Side-chain substitutions in a minibinder against a GNAT family N-acetyltransferase

The target is a GNAT family N-acetyltransferase.

Target sequence: MDIVRANENDLKQVSVLFDQYRQFYKQISNVEGAYHFLVERYRKQESILFVAKQGEQYVGFVQLYPTFSSVAMKDAFILNDLFVINDFRQKGVGKELMKKAFSFANDKGARFICLETATSNIKAQQLYEKMGMTSDSSTQHYIYYWD

Starting minibinder: VSRRTLERAREVIRLMYEAAAELAAGKLPYRFLIGDQPELSTIKGQVANALRQLRDVFGGDRALIRAFLREQEGLAATEEQRELVRRVLRRAR

Backbone model:
Amino acid sequence: MDIVRANENDLKQVSVLFDQYRQFYKQISNVEGAYHFLVERYRKQESILFVAKQGEQYVGFVQLYPTFSSVAMKDAFILNDLFVINDFRQKGVGKELMKKAFSFANDKGARFICLETATSNIKAQQLYEKMGMTSDSSTQHYIYYWD
Amino acid sequence: VSRRTLERAREVIRLMYEAAAELAAGKLPYRFLIGDQPELSTIKGQVANALRQLRDVFGGDRALIRAFLREQEGLAATEEQRELVRRVLRRAR
């Protein structure tokens, strides 16, 4: 199994996985929209995408979004999306994708890599803690939605 | 209104029903997946998500959305499903 940074040629196949990921979050299928979104992020350098391949089969991805630590005056990253297809779950693919993301962030001199997950998502929290992440209970999360 | 548009709209409703059932059973949609849609962990958020998608499907046509939702209310298999559709309809104004 190989984990590599995606280039533009990978995005058509990744869009199928991204569409499955979005459907898990109760969005109706839109593979064309998924492709356009991924291409736009790639071309504008607004994301970092790693893919897991088993032979020629794309089996998972992780997507990072850049952010910053103002206090440290350093780059940082949000681990925003992590997805593995059903047949490859519980085989360490998610862990390997996260390891690649951590290695990338470290190589960029990032202050941190962070994520948000539901407080009720115990299995995901166990994975993140096993990877060495710590939870932060000292802050409140505020969101304003347009529409 | 095209058949494809209606099929996509019905899929929005089916996904909302599925999400609500999973939430009621304590089976959240998150496993090893990380999303940027934290509202999807609540019934209120799933109602909002459904309406957002119906707006996309119907191109923002409020009358079509409301007519579709009234039809879905009549087709709902359970009172729980019917109340979900009513909540979307109230939010759609």

Every structure and binding outcome described here comes from computation, and none from measurement.

The first mutant, I34F, replaces a binder loop isoleucine that rests against the target's Leu115. After I34F, the predicted affinity for the target is lower. The phenylalanine lies against the target's Leu82, Ala124 and Tyr128, and its backbone hydrogen-bonds to Tyr21. These contacts look reasonable, but the ring may reach them at a cost to the fit of the loop. The starting design remains the baseline, the best design so far, on which each mutant is built.

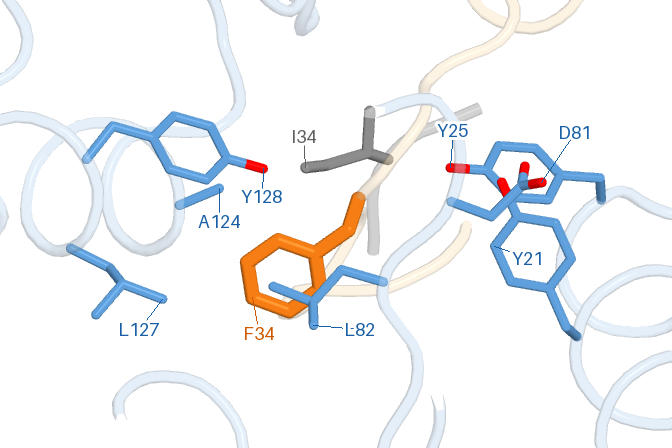
I34F near the target's Tyr21, Leu82, Ala124 and Tyr128, with the old side chain in gray, the new one in orange and target residues in blue. In every panel, a dashed line is a polar contact in that particular model; the text counts only contacts that most of the models share.

In L15I+A19R+S41G, the original first-helix residues Leu15 and Ala19 both lie against the target's Lys26, with Leu15 also meeting Ile28, while the binder's Ser41 grazes Ala118. With these substitutions, the predicted association seems to deteriorate sharply. The mutant cannot be placed reliably, so its contacts are unknown. An arginine beside the target's Lys26 could be repelled, though any of the three changes may contribute.

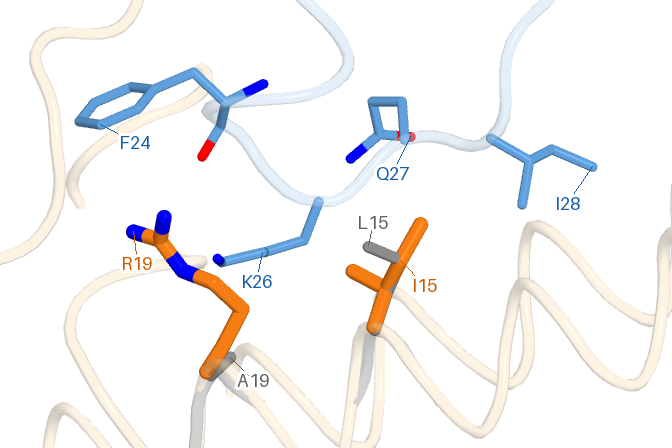
L15I and A19R, laid onto the baseline pose, beside the target's Lys26, Gln27 and Ile28.

R8V+E22M+L40R alters binder residues that respectively touch the target's Ile28, form a salt bridge with Lys26 and cover Tyr25. Introduced into this binder, the set is a large predicted setback for binding. No dependable pose emerges. Removing an ion pair while putting a charge at a hydrophobic contact is a plausible cause.

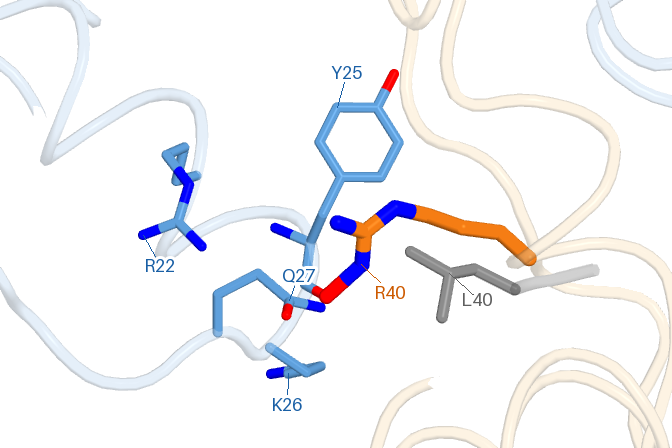
L40R beside the target's Arg22, Tyr25 and Lys26.

Y30Q+L33V+R52H changes the binder's Tyr30 and Leu33, which both rest on the target's Tyr25, and Arg52, which skims Asp147. Tyr30 also makes a backbone hydrogen bond to the target's Asn121. The combination appears detrimental to predicted binding. Val33 meets the target's Phe24 and Tyr25, but Gln30 and His52 make only glancing contacts. The binder shifts, and its Asn49 and Gln53 lose hydrogen bonds to the backbone of the target's Lys26. Loss of the aromatic ring may have loosened the loop.

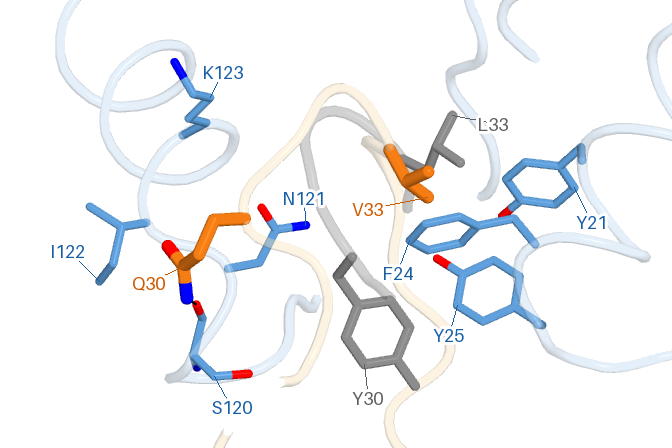
L33V and Y30Q near the target's Phe24, Tyr25, Ser120 and Lys123.

P29D replaces a binder loop proline that leans on the target's Phe24. After P29D, the predicted affinity is higher. The aspartate lies against the target's Asn121 instead. Removing the proline ring may let the loop settle differently: the binder's Arg31, previously near the like charge of the target's Arg89, now reaches Thr117 and Ala124. This mutant becomes the baseline.

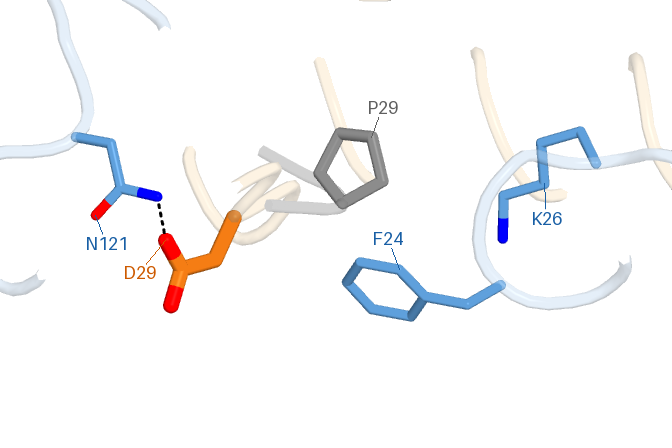
P29D with the target's Phe24, Lys26 and Asn121.

E11F changes a first-helix glutamate that lies against the target's Ile28. With E11F, the modelled association seems to deteriorate severely. The binder's placement becomes uncertain, and no contacts are available to explain why. A hydrophobic neighbor on the target evidently does not guarantee that an aromatic ring will suit.

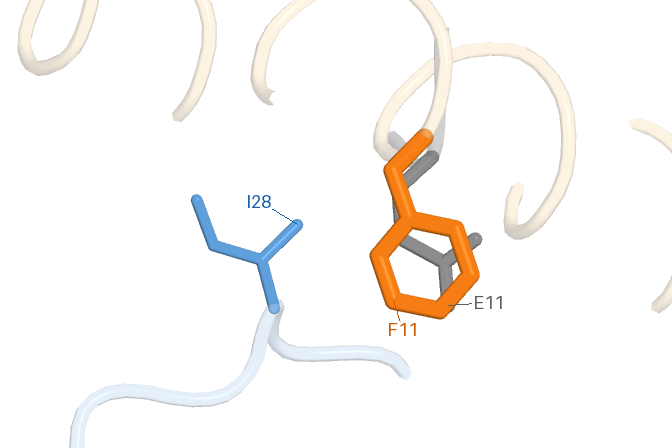
E11F beside the target's Ile28.

E18D+E22D+R31L shortens the two binder glutamates that pair with the target's Lys26. It also replaces Arg31, which touches the target's Ala124 and bonds to Thr117 through its backbone. Together, these substitutions are a predicted setback for binding. Asp22 keeps its salt bridge, but Asp18 scarcely reaches the lysine, and the backbone of Leu31 bonds to the target's Tyr25 instead. Position 18 probably needs the extra methylene of glutamate, although the loop change may share the cost.

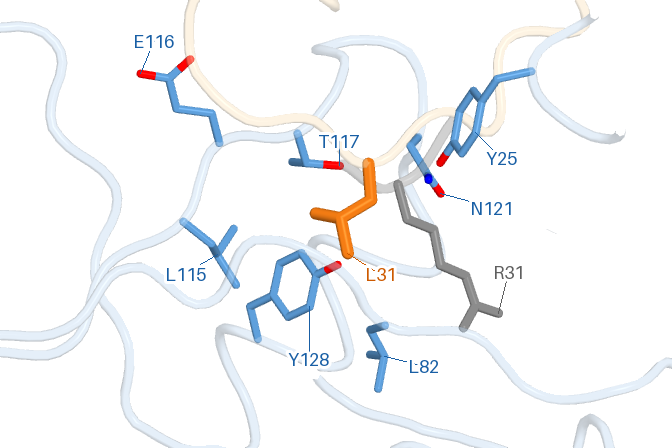
R31L among the target's Tyr25, Thr117, Asn121 and Tyr128.

L28F+R31P+E39R also replaces Arg31, along with the binder's Leu28, which only brushes the target's Lys26, and Glu39, which rests on Tyr145. This combination appears beneficial to predicted binding. Phe28 covers the target's Ala118 and makes a backbone hydrogen bond to Ser120, while the backbone of Pro31 bonds to Thr117 and Tyr128. Arg39 keeps the Tyr145 contact and adds a salt bridge to the target's Asp147. A stiffer loop and a complementary charge could both help, but their shares cannot be separated. All three are carried into the baseline.

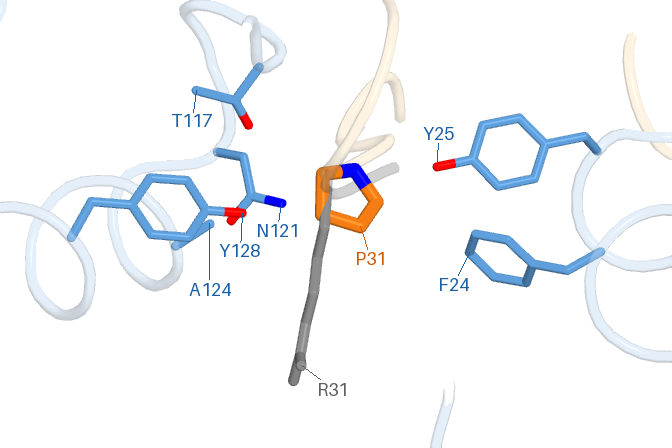
R31P near the target's Phe24, Thr117 and Tyr128.

In I34T+Q37M+P38R, the binder's outgoing Ile34 touches the target's Ile78, Leu115 and Glu116, Gln37 grazes Tyr145, and Pro38 lies against Ile143 and Tyr145. After these substitutions, the computed affinity is higher. Thr34 hydrogen-bonds to the target's Asn80, Met37 settles against Tyr21 and Tyr25, and Arg38 pairs with Glu116 while lying along His141 and Ile143. Each seems matched to its surroundings: a hydroxyl for an amide, a flexible nonpolar chain for aromatic rings, and a cation for a carboxylate. The three join the baseline as a group.

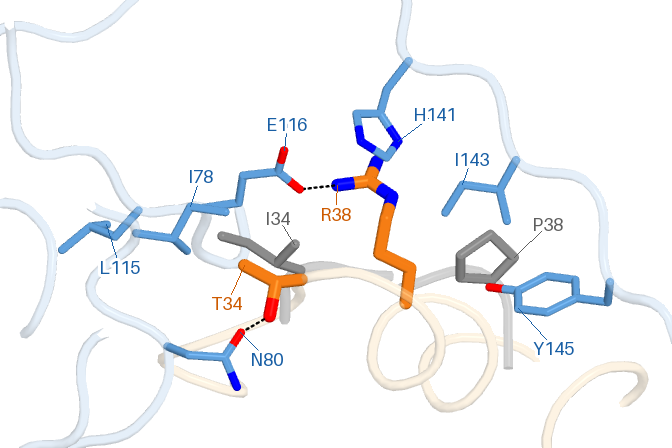
I34T and P38R near the target's Asn80, Glu116, His141 and Ile143.

A19W+D29S+R38Y replaces the binder's Ala19, which touches the target's Lys26, Asp29, which engages Asn121, and Arg38, the partner of Glu116. With this set, the predicted association seems to deteriorate greatly. Trp19 reaches the target's Tyr25 and Lys26, but Ser29 merely brushes Phe24, and Tyr38 retains only Ile143. The binder's Tyr30 and Pro31 also lose backbone hydrogen bonds. The added aromatic surface probably cannot repay the lost polar interactions.

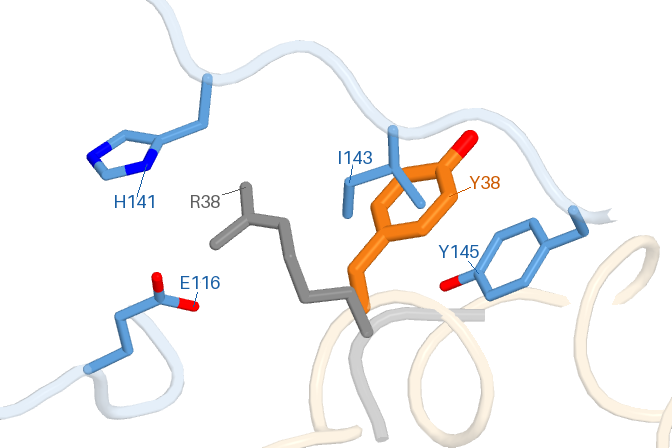
R38Y beside the target's Glu116, His141 and Ile143.

A48T changes a third-helix alanine that has no consistent contact with the target. In this binder, A48T is a predicted setback for binding. The threonine only skims the target's Asp147, while the binder's Phe28 loses Ala118 and Ser120, and Pro31 loses Phe24. The effect seems indirect, perhaps because the branched side chain disturbs how the helix supports the loop.

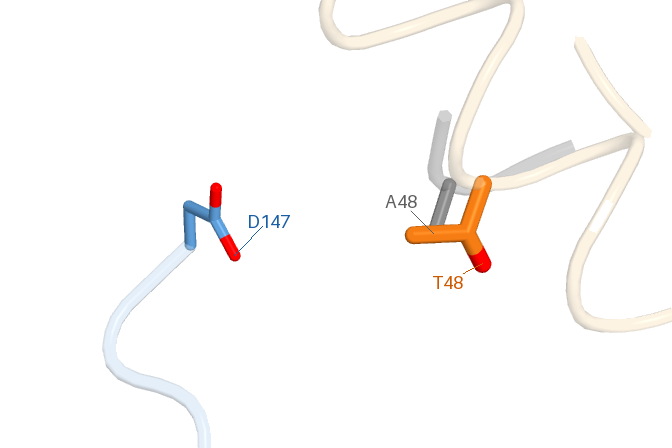
A48T near the target's Asp147.

L15Y+D36N+R52L alters the binder's Leu15, which spans the target's Lys26 to Ile28, Asp36, which rests on Tyr145, and Arg52, which hydrogen-bonds to Gln27 but sits near the like-charged Arg22. The set appears strongly detrimental to predicted binding. Tyr15 keeps the same neighbors, Asn36 just reaches the target's Asn80, and Leu52 has no lasting contact. The binder moves, losing backbone hydrogen bonds from Phe28 and Asp29. Any relief of charge repulsion is apparently outweighed by these losses.

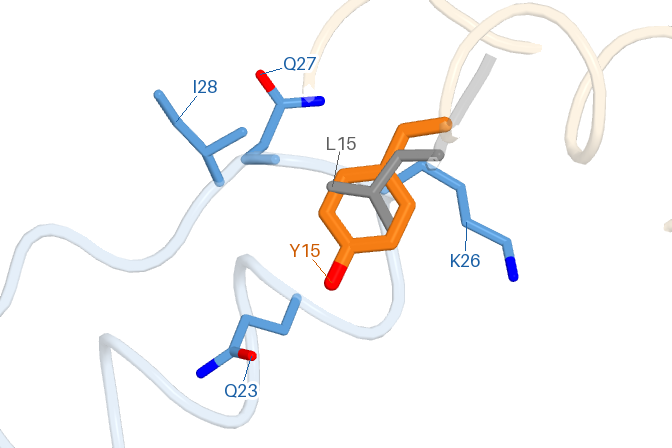
L15Y against the target's Lys26, Gln27 and Ile28.

E18D+G35L+D36V again shortens a binder partner of the target's Lys26. It also replaces Gly35, whose backbone bonds to the target's Tyr145, and Asp36, which touches the same tyrosine. After these substitutions, the predicted affinity is much lower. Asp18 again falls short of a salt bridge, Leu35 lies against the target's Glu116, and Val36 has no steady partner. The binder's Phe28 and Asp29 lose backbone bonds too, suggesting that the loop may depend on a conformation that glycine adopts more easily.

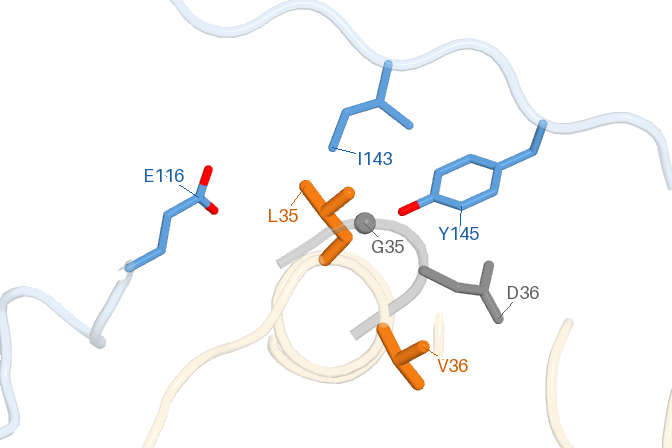
G35L and D36V near the target's Glu116, Ile143 and Tyr145.

P31Y replaces the binder proline that now touches the target's Phe24 and makes backbone bonds to Thr117 and Tyr128. With P31Y, the modelled association seems to deteriorate markedly. The tyrosine keeps the Thr117 bond and reaches the target's Asn121 and Ala124, but the binder's Phe28, Phe32 and Asp36 each lose a contact. A larger residue with a freer backbone probably unsettles its neighbors.

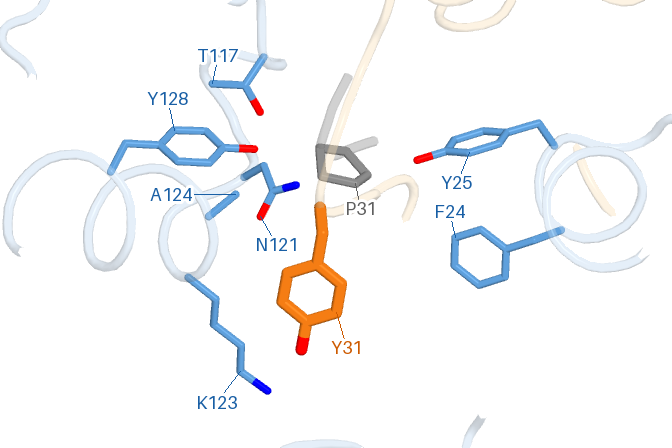
P31Y among the target's Phe24, Thr117, Asn121, Ala124 and Tyr128.

R8P+L15I+E22V changes the first helix, where Arg8 touches the target's Ile28, Leu15 spans Lys26 to Ile28, and Glu22 pairs with Lys26. Introduced together, these are a major predicted setback for binding. Pro8 hardly reaches the target's Ile28, Ile15 loses Gln27, and Val22 makes no stable contact. The salt bridge from the binder's Glu18 disappears as well, leaving the lysine without either partner. Proline and the two β-branched residues may also weaken the helix.

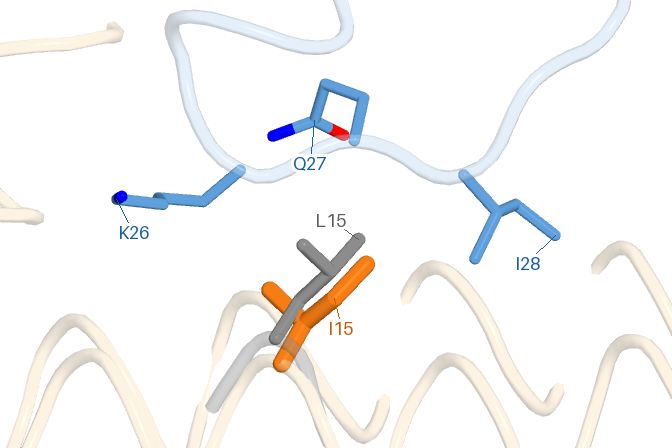
L15I beside the target's Lys26, Gln27 and Ile28.

P31D puts a carboxylate in place of the binder proline that engages the target's Phe24, Thr117 and Tyr128. It appears detrimental to predicted binding. The aspartate makes only faint contacts and neither backbone bond, while the binder's Phe28, Asp29 and Phe32 each lose an interaction. Since both a large aromatic residue and a small charged one fare worse here, proline's value probably lies in shaping the loop.

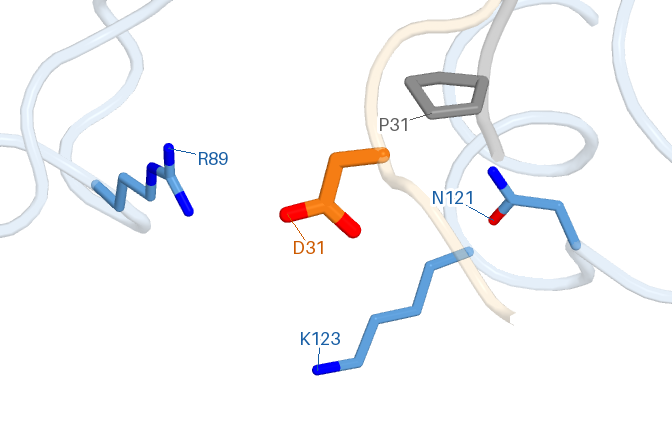
P31D, with the baseline binder laid onto the mutant's pose, near the target's Arg89, Asn121 and Lys123.

The best design overall carries L28F+P29D+R31P+I34T+Q37M+P38R+E39R. It is predicted to bind far better than the starting design, and its interface is modelled with confidence.

Final minibinder: VSRRTLERAREVIRLMYEAAAELAAGKFDYPFLTGDMRRLSTIKGQVANALRQLRDVFGGDRALIRAFLREQEGLAATEEQRELVRRVLRRAR

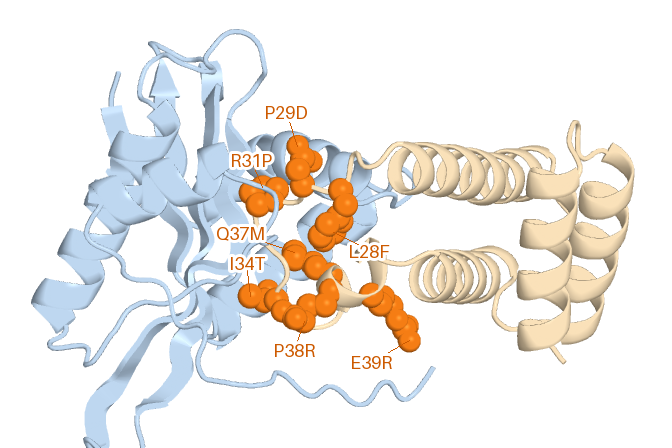
The final complex, with the target in pale blue, the binder in pale orange and the side chains that differ from the start as orange spheres.

The predictions favor a binder whose loop from 28 to 35 lies closely against the target, making backbone hydrogen bonds to Glu116, Thr117, Ala118, Ser120, Asn121 and Tyr128. In that loop they favor aspartate over proline at 29 and proline over tyrosine or aspartate at 31, the two preferences best supported by single substitutions. With less certainty, they favor aromatic residues at 28 and 30, a small polar residue at 34 and glycine at 35. The binder's Phe32, never varied, sits among the target's Leu79, Leu82, Leu115 and Tyr128.

Beyond the loop, the favored pattern places nonpolar side chains at binder positions 37 and 40 against the target's Tyr25, and arginines at 38 and 39 opposite Glu116 and Asp147. The target's Lys26 to Ile28 segment is best served by leucine at 15, glutamates at 18 and 22, and hydrogen bonds from the binder's Asn49 and Gln53. Much of this rests on grouped substitutions. The predictions argue against phenylalanine at 11 or 34, threonine at 48, and combinations that strip the target's Lys26 of its acidic partners or gain a local contact at the expense of the loop's backbone hydrogen bonds.